# Fitting a nanobody to an arginine-rich patch of TsaE

An arginine stands on a strand of TsaE, offering a binder both a positive charge and a long, partly greasy side chain. Just past it come a short loop, carrying a second arginine and a leucine, and then a proline. This patch of the tRNA threonylcarbamoyladenosine biosynthesis protein, from an Armatimonadota bacterium, is the target for a 112-residue nanobody.

Target sequence: MSFSLSTHSAEETRRLGEALAQVLQPGDVIWLRGDLGAGKTTLAQGIASGLGVREPVLSPTFTLIREHRGRLPFFHADAYRLEGAEQAADLGLQEYFARGGVFAIEWGEHIADALPEERLEILLEGGADEHRRITIRAYGERYEQRVQQLEEAIATAGFRDNG

Starting nanobody: EVQLVESGGGLVQAGGSLRLSCVASGIIVEEEWMAWYRQPPGNERDWVATIWDDDTWYADSVKGRFTVSRDNAKNTLYLQMNSLEPEDTATYYCWDFDNAIWGQGTLVTVSS

A model of the two together, with the target as the first chain:
Amino acid sequence: MSFSLSTHSAEETRRLGEALAQVLQPGDVIWLRGDLGAGKTTLAQGIASGLGVREPVLSPTFTLIREHRGRLPFFHADAYRLEGAEQAADLGLQEYFARGGVFAIEWGEHIADALPEERLEILLEGGADEHRRITIRAYGERYEQRVQQLEEAIATAGFRDNG
Amino acid sequence: EVQLVESGGGLVQAGGSLRLSCVASGIIVEEEWMAWYRQPPGNERDWVATIWDDDTWYADSVKGRFTVSRDNAKNTLYLQMNSLEPEDTATYYCWDFDNAIWGQGTLVTVSS
Repeated sequence: MSFSLSTHSAEETRRLGEALAQVLQPGDVIWLRGDLGAGKTTLAQGIASGLGVREPVLSPTFTLIREHRGRLPFFHADAYRLEGAEQAADLGLQEYFARGGVFAIEWGEHIADALPEERLEILLEGGADEHRRITIRAYGERYEQRVQQLEEAIATAGFRDNG
Repeated sequence: EVQLVESGGGLVQAGGSLRLSCVASGIIVEEEWMAWYRQPPGNERDWVATIWDDDTWYADSVKGRFTVSRDNAKNTLYLQMNSLEPEDTATYYCWDFDNAIWGQGTLVTVSS
């Protein structure tokens, strides 16, 4: 199950993250996909804000995983420098998944084999300016419910519906 | 070994109040990052409220009606539920984030 929408600024992308956060549950895994500068960290900042995280959320590239505390734990990972599942195992990803927080992963393609098969994937594709096309895809039945809930939350939040 | 035991559920009329308790062992509730969740019949568990340190968070559906708190001397987490509505009917669970453990739950039924 999937749907797509457009955002027209970093602020709209952040607000999408805030809407997503309202439907997230303990143990949810989100793979943020897109090229450098596509808005993955901006979306992660929105998710963190929607979970009630108060400190700034910065790219975790050099620390690999950052933990943030809100209404539930928010783990923000950047796998850009990793080279496969062995290095992902060295980070102890399974222990993080067990802690019942929300795990948002940037550059997860570098460790795809280490990610749960059931997950949420969000692809951000850049346009000419700040325009982004964002595709949200559910893998697994529980995540299909997340996508349905997110569509309802987006309608409530007043996002523009662009084709 | 960490254990969480919820109690205080029951049948209450709409508009009424209940206080739920979660007695913990194997952890110190004062130091823990904890939450209340609820599972309406036939549905998934929904987040209700979280407490950590001096901070609290509430779901929009319960904000202003429910209050999460602790009694550190009794090592107990509480959920005070006021102005209950039939939609609050659910099994309520306490949750400890760092140990990733649930209690067994306590049933709240709100009648019209």

Every structure and outcome here comes from a prediction model, and nothing is measured at the bench. Numbering runs sequentially along each chain and follows no antibody scheme.

That first arginine is the target's R69. At the start, the nanobody's W33, in CDR1, lies against target R69, G70, L72 and P73. In CDR2, W52 touches R69, T50 and W57 meet R71, and D55 pairs with R54. From CDR3, F97 covers L72 and P73 while D98 pairs with R99. The framework's Y37 and W47 touch target P26 and R71, respectively.

A script picks the swaps, and each mutant is compared with its parent, the best design so far.

## F97→I

Our model estimates that F97→I diminishes binding. The parent's phenylalanine rests on the target's L72 and P73, and with isoleucine the nanobody has no reliable placement. Both side chains are hydrophobic, so the likely difference is shape: a short, branched chain cannot reproduce the broad face of a ring. F97 stays.

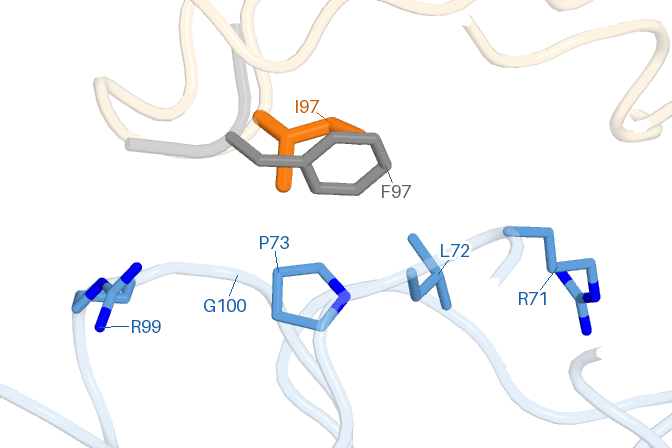
F97→I beside target R71, L72, P73, R99 and G100, with the old side chain in gray, the new one in orange and the target's residues in blue. Here and below, any dashes link polar atoms that lie close in one sampled model; the discussion ignores those that don't recur across predictions.

## A100→V

With A100→V, the predicted interaction is essentially undisturbed. This CDR3 alanine only grazes the target's A98, and valine makes no lasting contact. The extra hydrophobic bulk apparently finds nothing to bury itself against, and the parent is kept.

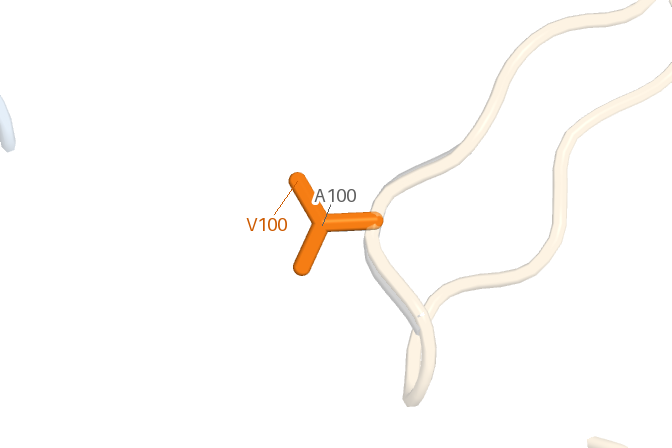
A100→V, with the old binder laid onto the new pose and no target residue close enough to draw.

## W33→L/D55→N/F97→L

Carrying W33→L/D55→N/F97→L, the modelled complex appears less stable than the parent. The mutant gives up both rings that cover target L72 and P73, along with the charge that pairs with R54, and its position becomes uncertain. Losing F97 may be enough, given the isoleucine result, but the three effects cannot be separated. None is kept.

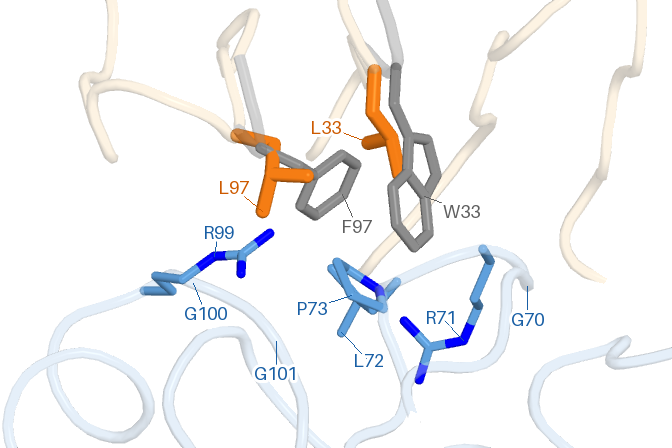
W33→L and F97→L near target G70, R71, L72, P73, R99, G100 and G101.

## W52→Y

W52→Y improves predicted affinity for the target. Tyrosine leans on target R69 as tryptophan did, an arrangement that suits an aromatic ring and a flat, positive guanidinium group. The differences show up elsewhere: the nanobody's D53 gains a salt bridge to R69, F97 reaches target P26 and G100, and W33 loses its hydrogen bond to the G70 backbone.

The smaller ring may let the nanobody settle a little differently on the patch. This mutant becomes the parent.

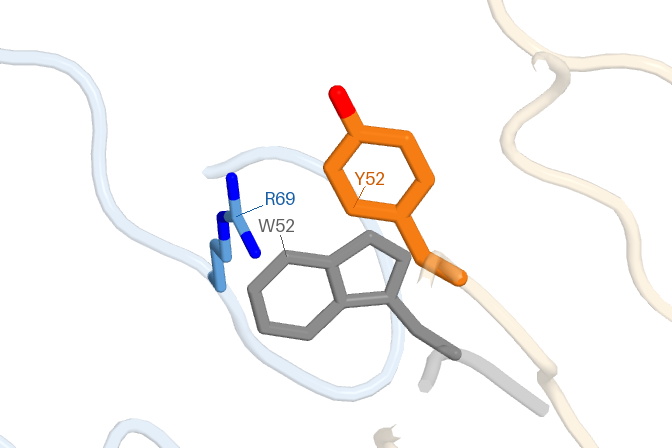
W52→Y next to target R69.

## Y52→N/F97→W

Our model estimates that Y52→N/F97→W sharply reduces binding, and it cannot place the mutant with confidence. Asparagine keeps a polar tip but offers target R69 no ring. Tryptophan must fit where F97 nestles among target P26, L72, P73 and G100, with a backbone hydrogen bond to the last. Either swap could be responsible, and both are dropped.

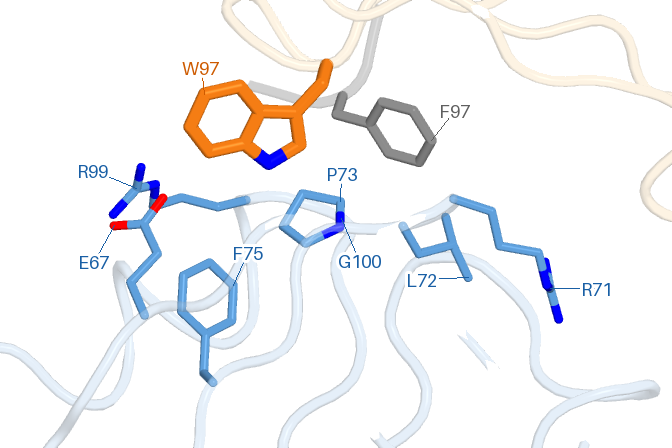
F97→W among target E67, R71, L72, P73, F75, R99 and G100.

## W33→D/D55→G/D98→R

With W33→D/D55→G/D98→R, the predicted interaction is greatly reinforced. Yet each swapped position loses contacts. W33 had touched target R69, L72 and P73, and D55 had paired with R54, while neither replacement holds on to anything. D98 gives up its salt bridge to R99 for an arginine that only brushes target A98 and R99.

The gains are at other nanobody residues. W47 hydrogen-bonds to the target backbone at R71, Y52 does so at G70, and D54 forms a salt bridge with R69, although W57 slips off R71. Perhaps removing a bulky tryptophan lets CDR2 seat better, but no single swap can take the credit. All three go into the new parent.

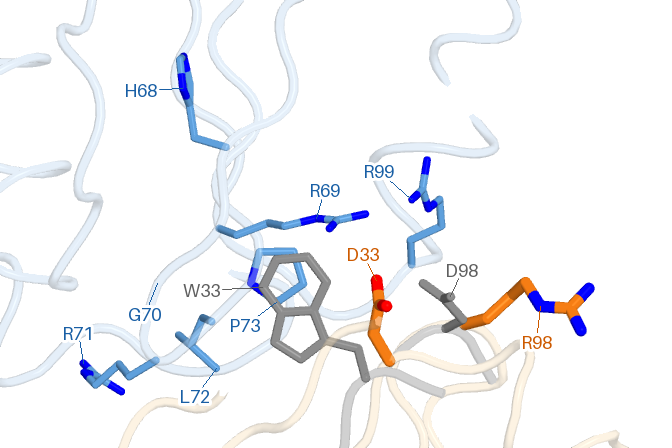
W33→D and D98→R with target H68, R69, G70, R71, L72, P73 and R99.

## Y52→V/D53→E

Carrying Y52→V/D53→E, the computed complex appears far less stable than the parent, with no dependable binding geometry. In the parent, Y52 both rests on target R69 and hydrogen-bonds to the backbone of G70 and L72. Valine has neither the ring nor the hydroxyl. Glutamate at least preserves the charge that D53 presents to R69, which makes valine the likelier cause. The parent stands.

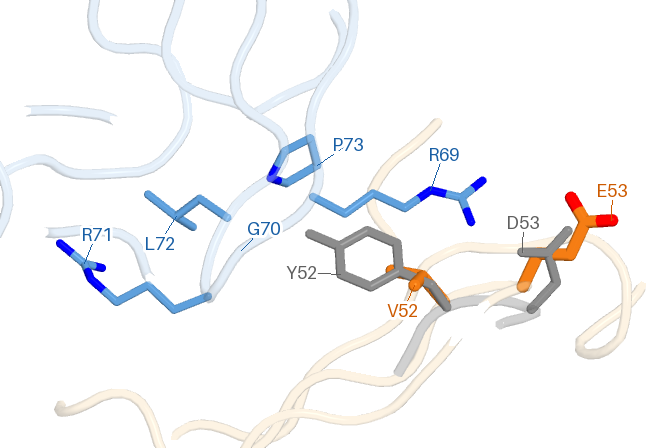
Y52→V/D53→E laid onto the parent's pose, beside target R69, G70, R71, L72 and P73.

## D53→E/T56→D

D53→E/T56→D leaves predicted affinity about where it is. E53 fails to keep the salt bridge to target R69, possibly affordable because the nanobody still has D54. In CDR2, D56 retains the hydrogen bond that T56 makes to target R54, as one might expect of a bond made through the nanobody's backbone.

Neither swap is adopted, but glutamate's harmlessness here strengthens the case against valine in the previous mutant.

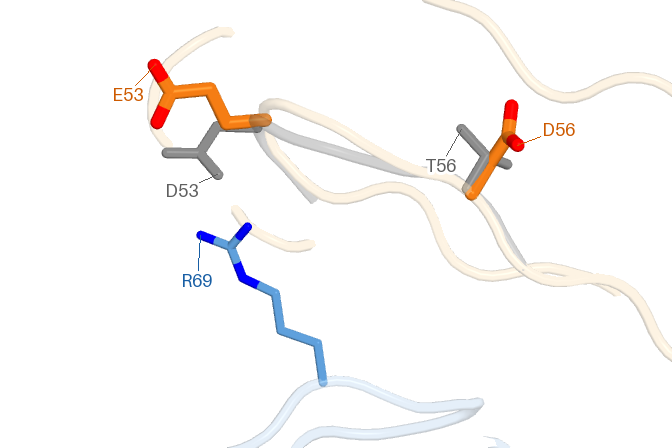
D53→E/T56→D with target R69.

## D54→E

Our model estimates that D54→E makes no real difference to binding. The longer acid still pairs with target R69, while the neighbouring D53 loses its own salt bridge. One well-placed carboxylate seems to satisfy this arginine. The parent keeps D54.

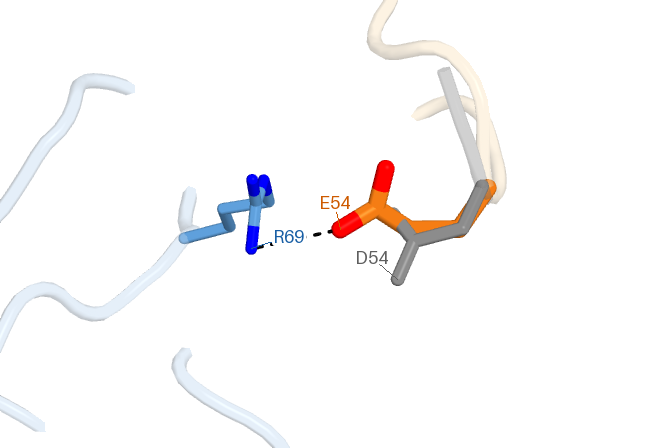
D54→E next to target R69.

## Y52→R/T56→S/F97→W

With Y52→R/T56→S/F97→W, the predicted interaction is severely undermined, and no clear docking emerges. Arginine puts a positive charge where tyrosine lay against the target's positive R69, and tryptophan enlarges the ring over L72 and P73. Serine could in principle keep the backbone bond to target R54, so the other two look more suspect. All are discarded.

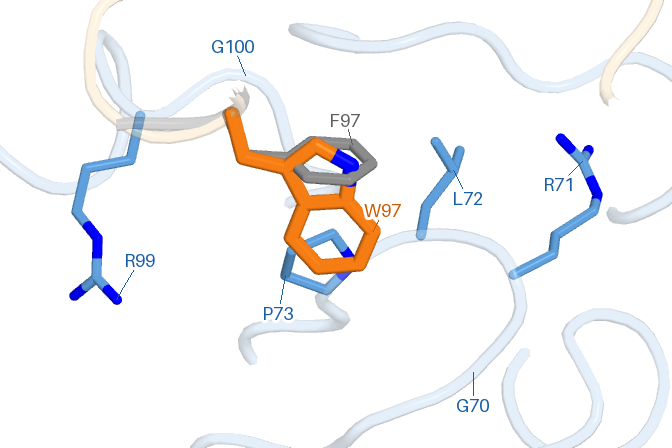
F97→W laid onto the parent's pose, near target G70, R71, L72, P73, R99 and G100.

## D54→R/F97→Y/A100→W

Carrying D54→R/F97→Y/A100→W, the modelled complex appears much less stable than the parent and has no settled arrangement. D54→R reverses the charge of a partner of target R69. Tyrosine brings a hydroxyl to the nonpolar contact with L72 and P73, and tryptophan adds great bulk where alanine just skims target A98. Any of these could hurt, and the parent is unchanged.

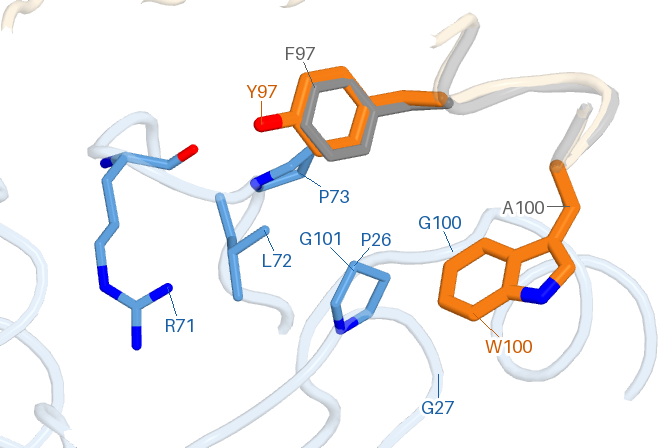
F97→Y and A100→W laid onto the parent's pose, with target P26, G27, R71, L72, P73, G100 and G101.

## Y52→N/D54→E/T56→I

Y52→N/D54→E/T56→I greatly weakens predicted affinity, leaving the nanobody's position unresolved. D54→E is tolerated alone, and T56 bonds to target R54 through its backbone, though isoleucine could still disturb the loop. Suspicion falls mainly on asparagine, which is probably too short to cover R69 and reach the G70 and L72 backbone as tyrosine does. The mutant is set aside.

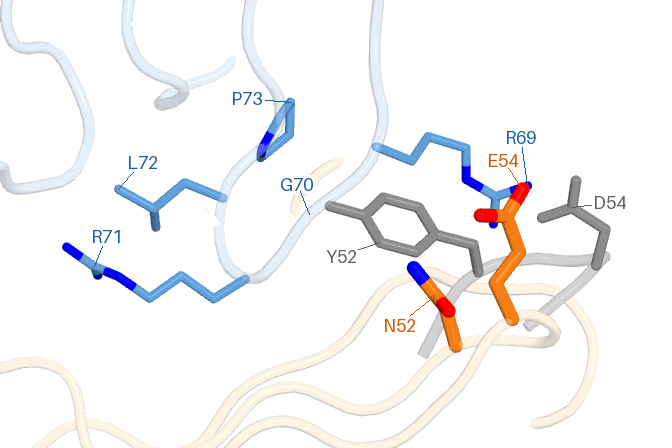
Y52→N and D54→E beside target R69, G70, R71, L72 and P73.

## D53→T/D54→R

Our model estimates that D53→T/D54→R lowers binding. Both parental aspartates form salt bridges with target R69. Now threonine makes no persistent contact, and the new arginine sits close to R69, like charge against like. Earlier mutants shed one of these bridges at no apparent cost, so losing both, adding repulsion, or the combination probably explains the drop. The aspartates stay.

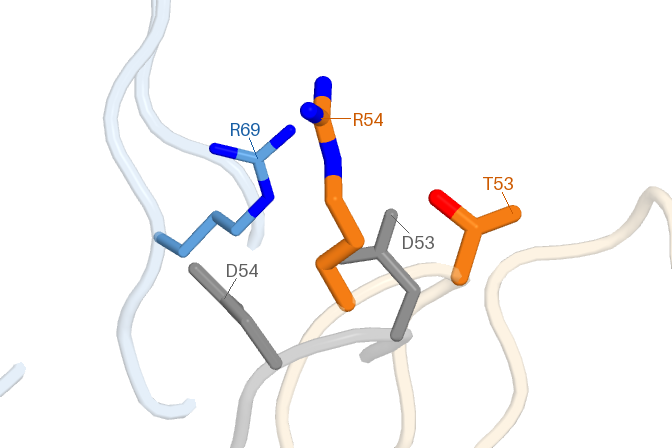
D53→T/D54→R next to target R69.

## N99→D/A100→G

With N99→D/A100→G, the predicted interaction is strengthened. The contacts do not explain why: the nanobody's position 99 has no stable partner before or after, and glycine loses alanine's faint touch on target A98. Extra negative charge may suit this basic patch, or glycine may relax CDR3, but both ideas are guesses. The pair is carried forward as the new parent.

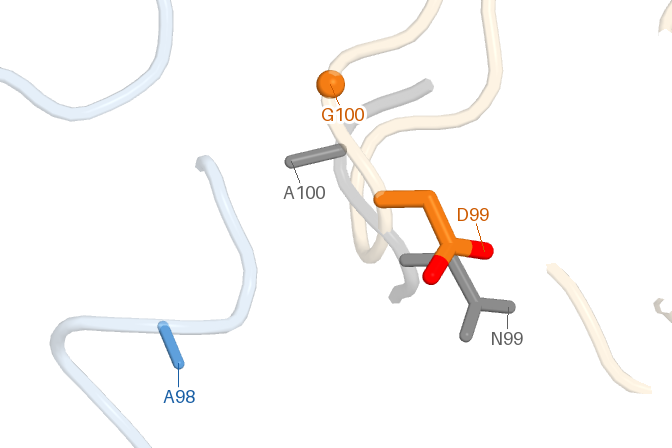
N99→D/A100→G near target A98.

## T50→Q/Y52→E

Carrying T50→Q/Y52→E, the computed complex appears far less stable than the parent, and its geometry is unreliable. T50 lies against target R71 and hydrogen-bonds to its backbone, a close fit that the longer glutamine may spoil. Glutamate complements the charge of target R69 but has no ring to replace Y52, which in this parent also touches P73. Neither swap survives.

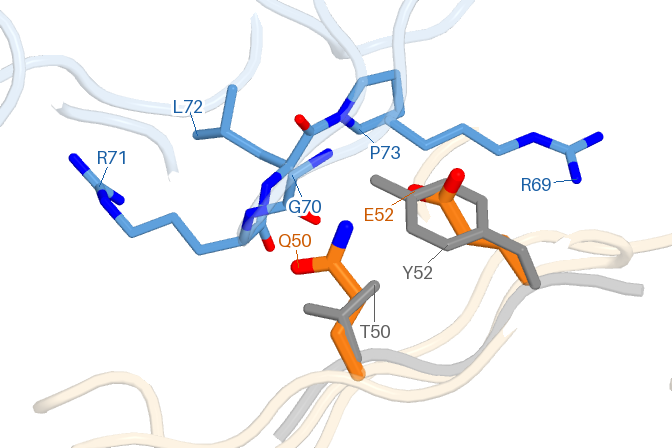
T50→Q/Y52→E laid onto the parent's pose, with target R69, G70, R71, L72 and P73.

## Y52→L

Y52→L drastically weakens predicted affinity, and the model finds no convincing way to seat the nanobody. This swap tests the position alone. Leucine is hydrophobic, but it lacks a flat face for target R69 and P73, and its side chain cannot hydrogen-bond to the G70 and L72 backbone. Greasy bulk seems insufficient here, and Y52 stays.

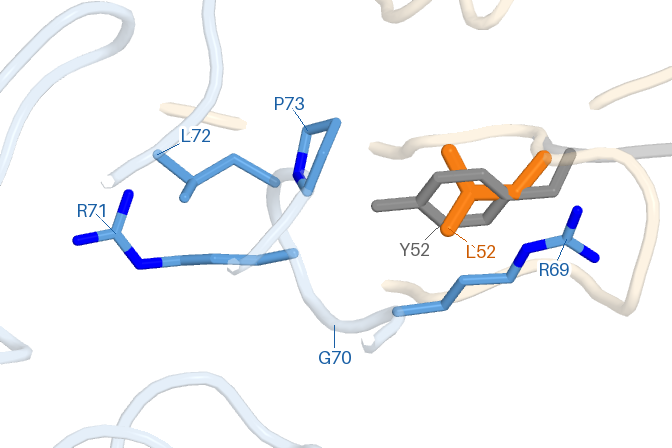
Y52→L laid onto the parent's pose, beside target R69, G70, R71, L72 and P73.

## What this target wants

The best design carries W33→D/W52→Y/D55→G/D98→R/N99→D/A100→G. It is predicted to bind far better than the starting nanobody, with a confidently modelled interface.

Final nanobody: EVQLVESGGGLVQAGGSLRLSCVASGIIVEEEDMAWYRQPPGNERDWVATIYDDGTWYADSVKGRFTVSRDNAKNTLYLQMNSLEPEDTATYYCWDFRDGIWGQGTLVTVSS

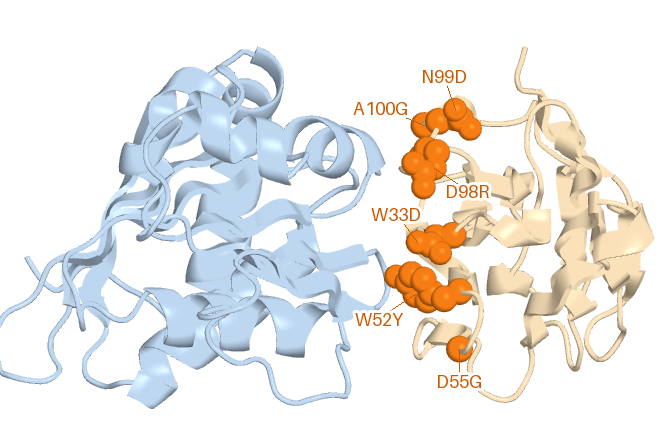
The whole final complex, with the target in pale blue, the nanobody in pale orange and side chains that differ from the start as orange spheres.

The predictions favor an aromatic residue at nanobody position 52, tyrosine over tryptophan, lying against target R69 and P73 and hydrogen-bonding to the backbone of G70 and L72. They also favor phenylalanine at 97, over target P26, L72 and P73. Every mutant that replaces Y52 or F97 fares worse, although only Y52→L and F97→I are tested alone.

Beside these rings, the model prefers negative charge at positions 53 and 54, facing target R69. Either salt bridge looks dispensable while the other acid remains.

Around this core, the nanobody's W47 and T50 hold target R71, the backbone of T56 bonds to R54, and W95 touches P26. W57 lies along target R54, R69 and G70 and bonds to the G52 backbone. These contacts are sensible to preserve, though none is tested in isolation. The starting tryptophan at 33 and the salt bridges from 55 and 98 can go, at least together.

What the predictions argue against is a non-aromatic residue at 52, any of the tested substitutes for F97, and trading the acids beside target R69 for a positive charge.